# Nanobody variants against a Porticoccus DUF1508 domain-containing protein

Target sequence: MSSSYELHKDNEGAFNFSLKTEDGETILVSKPYFSKGSAINDISELQHICNYENNYQRNVSDGNEHYFELQTPRRKIIGTSPMFSSAESMENAIGLAKSVGTTKVINTH

Starting nanobody (VHH): QLQLVESGGGLVQAGGSMRLSCAASRNIWLYTVGWHRQAPGKQRELVAKIFLGYPDYADSVKGRFTISRDNTKNTVYLQMNSLKVEDTAVYYCAATKYLSTETYWGQGTQVTVSS

The target is a DUF1508 domain-containing protein from Porticoccus, or possibly one domain of it. The site includes strand residues such as His8, Asp10, Ser18, Val29, Tyr67 and Thr80, and loop residues such as Asn11, Glu12, Lys31, Pro32, Pro82 and Met83. Numbering is sequential along each chain and follows no antibody scheme.

All structures and outcomes here come from computation, not experiment. Each round mutates the best design so far, beginning with the starting nanobody, which the model cannot place reliably on the target.

## CDR3 and the start of CDR2

Round 1 tries Tyr98→Arg in CDR3, and predicted binding drops. An aromatic ring gives way to a flexible cation, but neither version docks convincingly, so contacts cannot explain the result. The starting design stays.

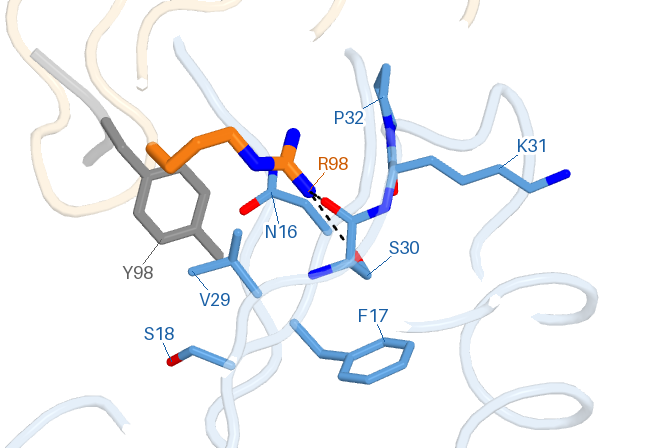
Tyr98→Arg, with the old side chain in gray, the new one in orange, and target residues including Asn16, Ser18 and Val29 in blue. Throughout, dashed lines are the polar contacts of just the one model drawn; a bond that most other predictions lack is treated as absent in the text.

In round 2, Lys49→Arg in CDR2 favors binding in the model. The complex is now well defined, with Arg49 forming a salt bridge to target Asp10 and lying against target Glu12. Lysine is also positive, so the advantage probably comes from arginine's reach and its broad, hydrogen-bonding guanidinium group. Arg49 is carried forward.

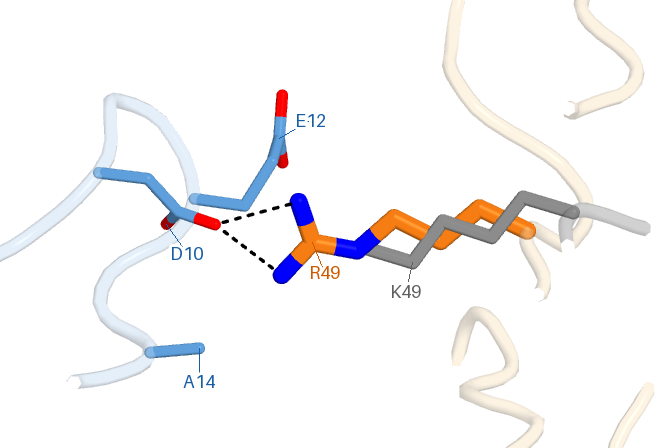
Lys49→Arg beside target Asp10, Glu12 and Ala14.

## CDR1 and the patch around target Pro82

As a result of Trp29→Val in round 3, much predicted affinity is lost. The tryptophan rests against target Tyr67, Thr80, Pro82 and Met83 and hydrogen-bonds to the backbone of target Ser81. Valine is presumably too small to cover this patch, and the variant has no dependable placement.

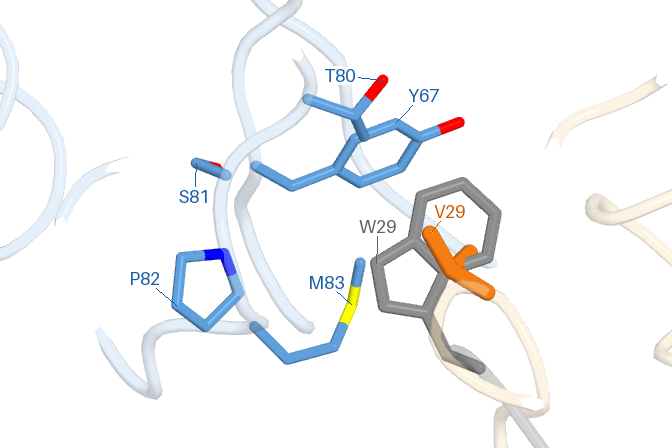
Trp29→Val with target Tyr67, Pro82 and Met83.

Once Leu30→Ile is introduced in round 4, the nanobody is predicted to bind far more weakly. Leu30 touches target Pro82, whereas isoleucine leaves the docking uncertain. The two are equal in size, which suggests that branching next to the backbone fits poorly here.

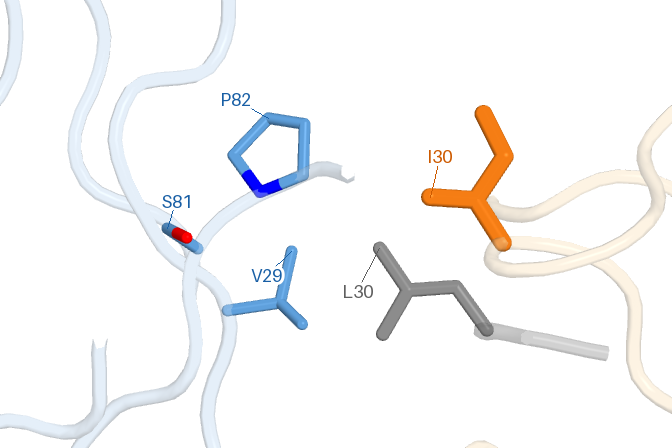
Leu30→Ile near target Val29, Ser81 and Pro82.

## Side chains of CDR2 and CDR3

Round 5 tries Arg49→His, and binding falls, per the model. Histidine hydrogen-bonds to target Glu12, but the salt bridge to target Asp10 goes, as does the contact between binder Leu46 and that glutamate. A shorter, mostly neutral side chain seems a poorer partner for this acidic spot.

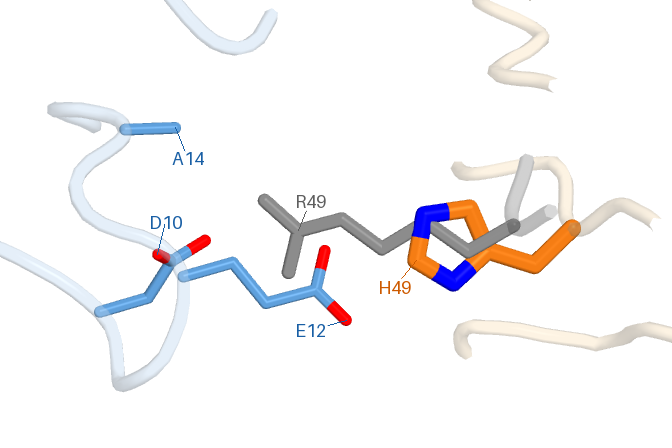
Arg49→His beside target Asp10, Glu12 and Ala14.

In round 6, Tyr54→Leu in CDR2 strongly disfavors modelled binding. The tyrosine lies against target Lys31 and Pro32, and with leucine no clear binding mode emerges. Flat rings pack well on proline and on lysine's carbon chain, which may be what leucine cannot reproduce.

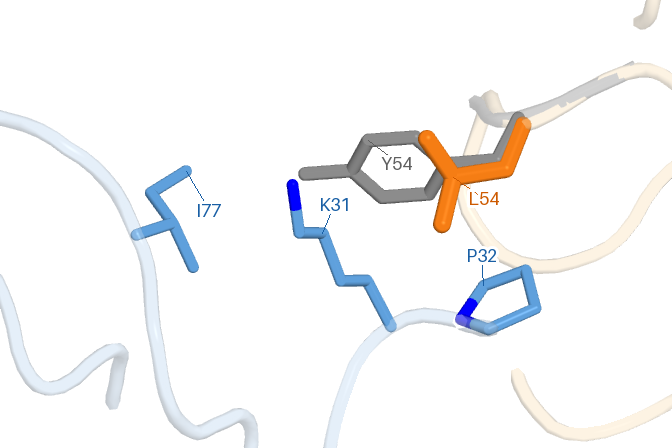
Tyr54→Leu laid onto the earlier design's pose, with target Lys31, Pro32 and Ile77.

With Tyr98→Trp in round 7, computed affinity is lost. Tyr98 contacts target Asn16, Ser18 and Val29 and hydrogen-bonds to the backbone of target Phe17. The tryptophan variant cannot be placed with confidence, perhaps because its ring is bulkier and lacks the hydroxyl.

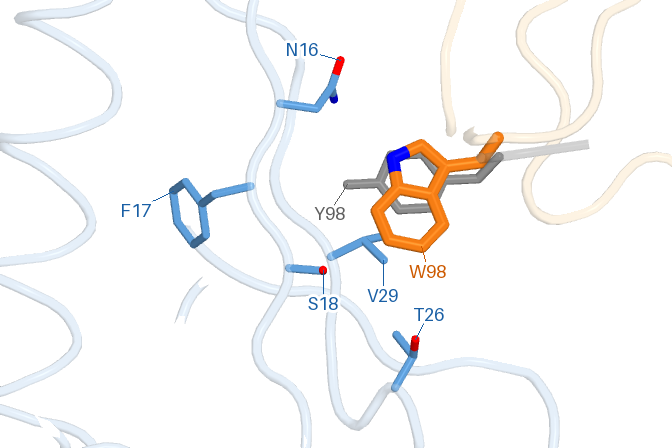
Tyr98→Trp among target Asn16, Phe17, Ser18 and Val29.

Once Arg49→Tyr is made in round 8, the design becomes a far weaker binder in the model. Its position on the target is unresolved. Tyrosine offers bulk but no positive charge, so losing the salt bridge to target Asp10 is a likely cause.

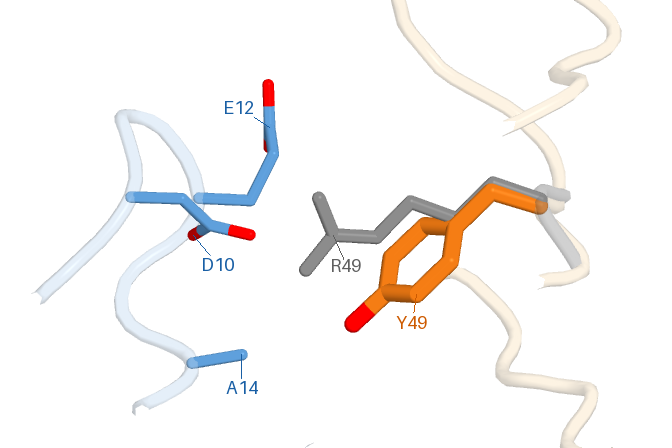
Arg49→Tyr laid onto the earlier design's pose, with target Asp10, Glu12 and Ala14.

Round 9 tries Leu99→Ser in CDR3, and predicted binding rises. Leucine touches target His8, while serine has no consistent partner in this variant, so the contacts do not explain the gain. A small polar residue may simply suit the loop better. Ser99 joins Arg49 in the best design so far.

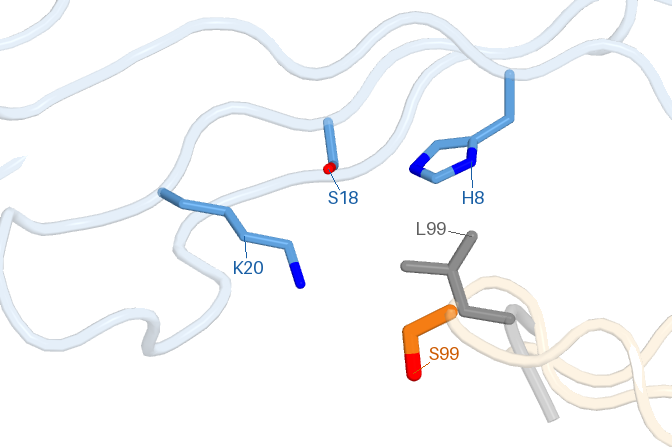
Leu99→Ser near target His8, Ser18 and Lys20.

In round 10, Tyr98→Asp heavily disfavors computed binding. The tyrosine now lies along target Asn16, Phe17, Ser18 and Val29, hydrogen-bonding to the backbone of Phe17 and Ser18. Aspartate keeps only the Val29 contact, and binder Thr72 also parts from target Asp62. A short, charged side chain apparently cannot span these strands.

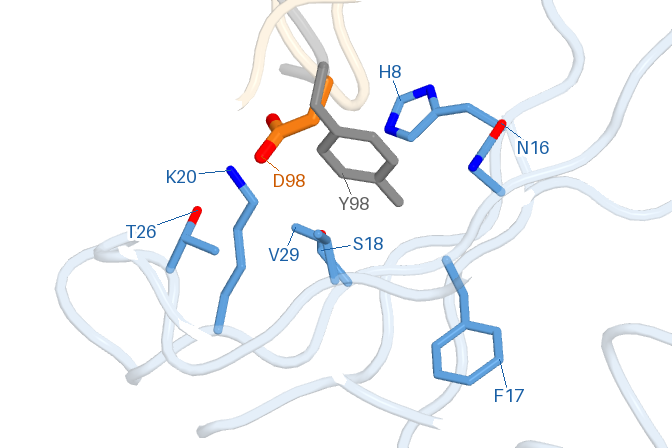
Tyr98→Asp among target Asn16, Phe17, Ser18 and Val29.

## Along CDR2

As a result of Leu52→Thr in round 11, expected affinity declines. Both residues touch target Thr80, but their neighbors shift. Binder Arg49 leaves target Asp10 and Glu12 for Pro32 and Phe34, binder Leu46 loses target Glu12, and binder Phe51 picks up target Ser30. Leucine may help hold CDR2 where the salt bridge can form.

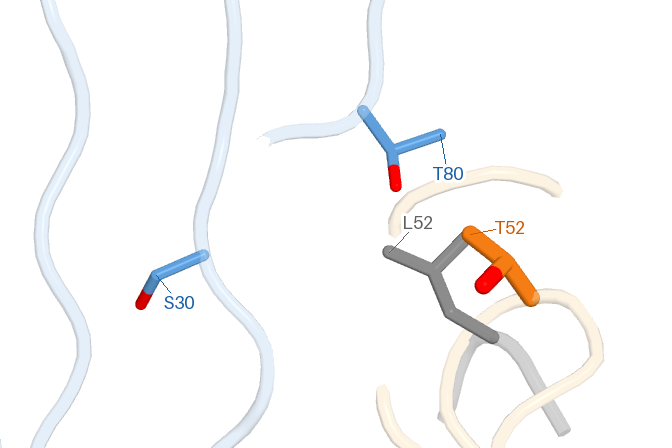
Leu52→Thr with target Ser30 and Thr80.

Once Arg49→Leu is introduced in round 12, the predicted complex is much weaker. Leucine cannot pair with the charge of target Asp10 as arginine does, and no reliable arrangement is found. A hydrocarbon side chain probably sits badly beside these carboxylates.

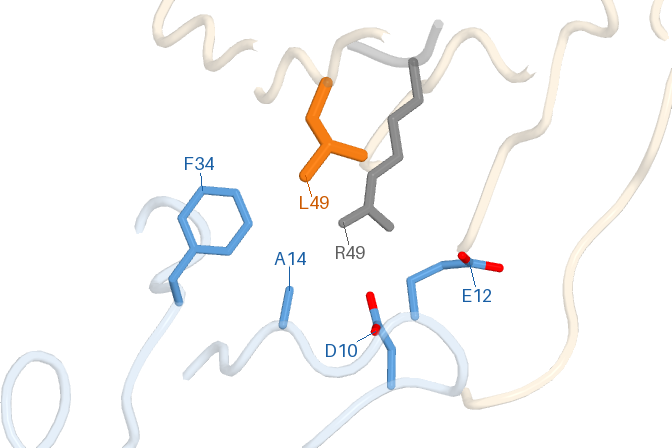
Arg49→Leu near target Asp10, Glu12 and Phe34.

Round 13 tries Tyr54→Met, and modelled binding drops sharply. Methionine still touches target Lys31 and Pro32, so the contact partners alone do not account for it. Taken with the leucine result, this suggests that tyrosine's flat ring matters more than general hydrophobicity.

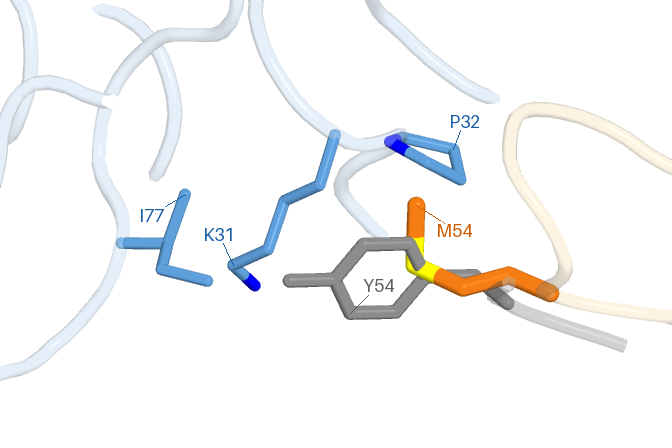
Tyr54→Met against target Lys31, Pro32 and Ile77.

## Positions across the three CDRs

In round 14, Trp29→Thr in CDR1 strongly disfavors predicted binding. The model no longer settles on a placement. Threonine can donate a hydrogen bond, but like valine it is probably too short to replace tryptophan's packing from target Tyr67 to Met83.

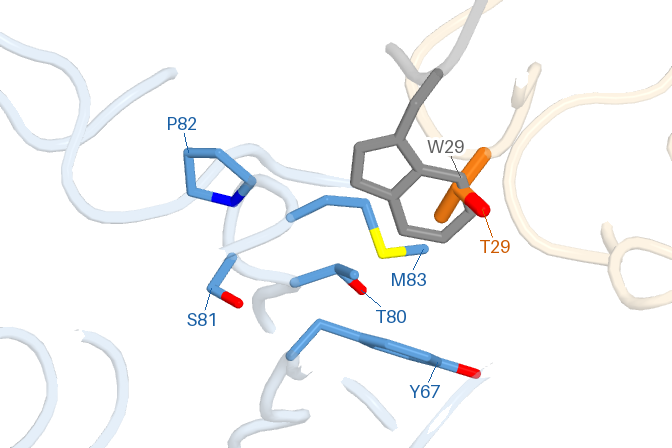
Trp29→Thr with target Tyr67, Ser81 and Met83.

Trp29→Asp in round 15 costs a great deal of computed affinity. Docking is again uncertain. Aspartate removes the ring and brings a charge to a largely nonpolar patch, though the neutral small residues suggest that lost size could be enough.

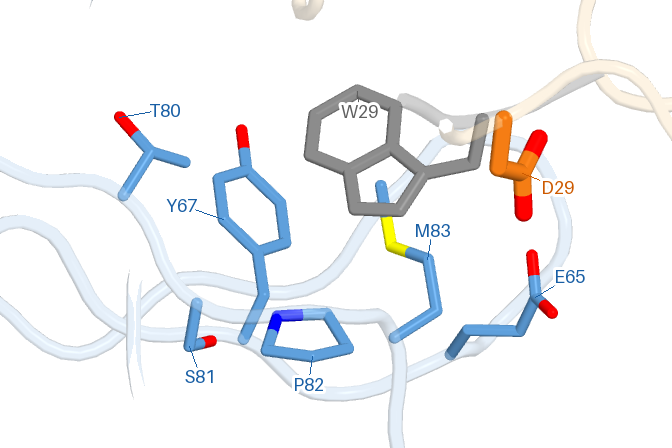
Trp29→Asp near target Glu65, Tyr67, Pro82 and Met83.

Once Trp29→Phe is in place in round 16, the nanobody is expected to bind more weakly. Phenylalanine retains target Tyr67, Thr80 and Met83 but gives up Pro82 and the hydrogen bond to the Ser81 backbone. The remaining aromatic packing may be why the penalty is milder than for the small residues.

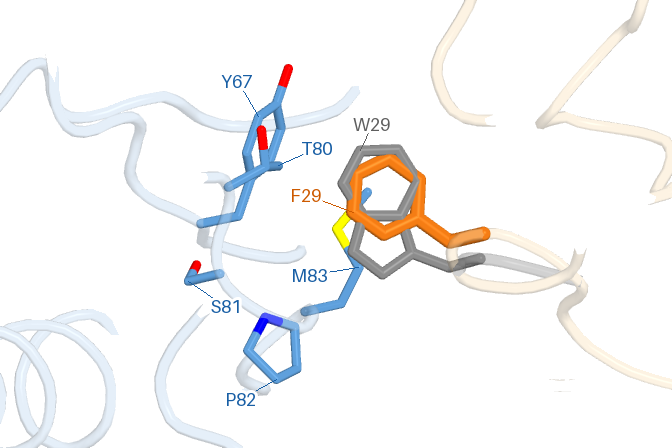
Trp29→Phe with target Tyr67, Thr80, Pro82 and Met83.

Round 17 tries Arg49→Tyr again, now alongside Ser99, and binding falls steeply, per the model. As before, the salt bridge to target Asp10 is given up and no trustworthy complex results. The CDR3 mutation does not appear to make arginine dispensable.

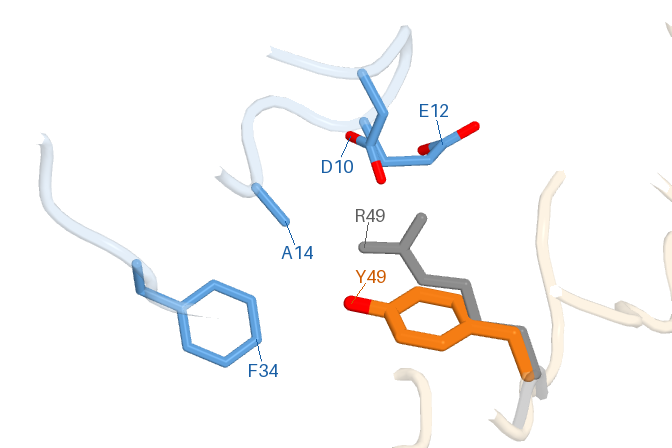
Arg49→Tyr laid onto the earlier design's pose, with target Asp10, Glu12 and Phe34.

In round 18, Trp29→Tyr greatly disfavors modelled binding. Tyrosine keeps target Pro82, Met83 and the bond to the Ser81 backbone but loses Tyr67 and Thr80, while binder Leu30 loses target Val29. Compared with phenylalanine, this hints that covering target Tyr67 and Thr80 matters more than the hydrogen bond.

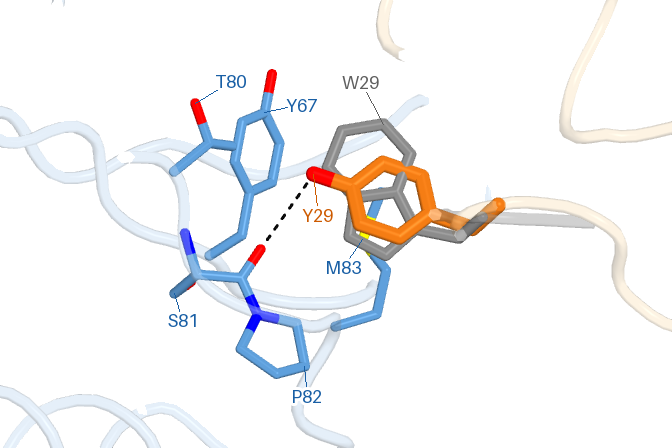
Trp29→Tyr with target Tyr67, Thr80, Ser81 and Pro82.

As a result of Lys97→Tyr in CDR3 in round 19, predicted affinity is gained. Neither residue holds a lasting contact with the target, so any explanation, such as a better-supported loop, is a guess. Tyr97 is kept.

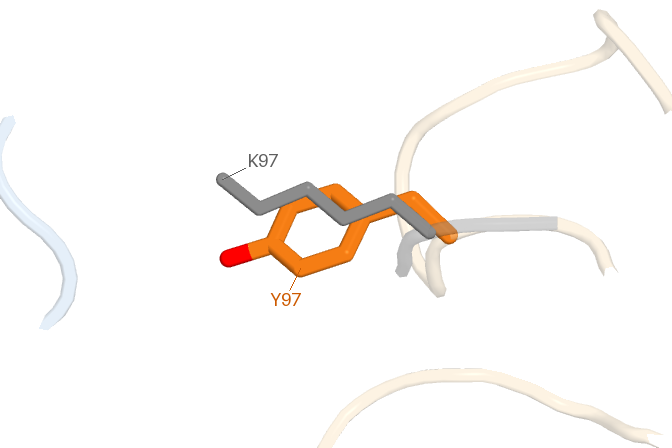
Lys97→Tyr, with no target residue close enough to be drawn.

## What this target wants from a binder

The best design overall carries Lys49→Arg + Lys97→Tyr + Leu99→Ser. It is predicted to bind far better than the start, with a confidently modelled interface.

Its sequence: QLQLVESGGGLVQAGGSMRLSCAASRNIWLYTVGWHRQAPGKQRELVARIFLGYPDYADSVKGRFTISRDNTKNTVYLQMNSLKVEDTAVYYCAATYYSSTETYWGQGTQVTVSS

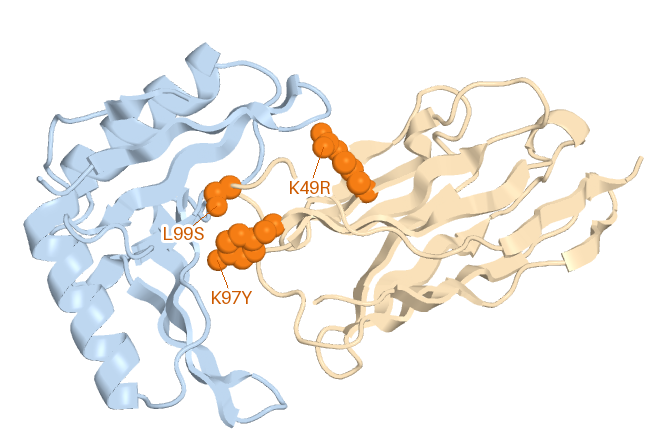
The whole final complex, with the target in pale blue, the binder in pale orange and the side chains that differ from the start as orange spheres.

The predictions favor arginine at binder position 49, facing target Asp10 and Glu12, together with specific aromatic residues. Binder Trp29 covers the target's Tyr67, Thr80, Pro82 and Met83 patch while bonding to the Ser81 backbone, and binder Tyr54 lies on target Lys31 and Pro32. Binder Tyr98 stays against target Ser18 and Val29, although its hydrogen bond moves to target Thr26 in the final model.

Around these, the model prefers leucine at binder positions 30 and 52. It also prefers Tyr97 and Ser99 in CDR3, possibly for indirect reasons, though Ser99 does touch target His8 in the final complex. Other contacts, such as the hydrogen bonds from binder Thr101 and Thr103 to target Asn11, are untested.

The predictions argue against removing the charge at binder position 49, shrinking position 29, putting an aliphatic residue at 54 or a charge at 98. Even conservative swaps deserve caution, since Trp29→Phe, Leu30→Ile and Tyr98→Trp all lower computed binding.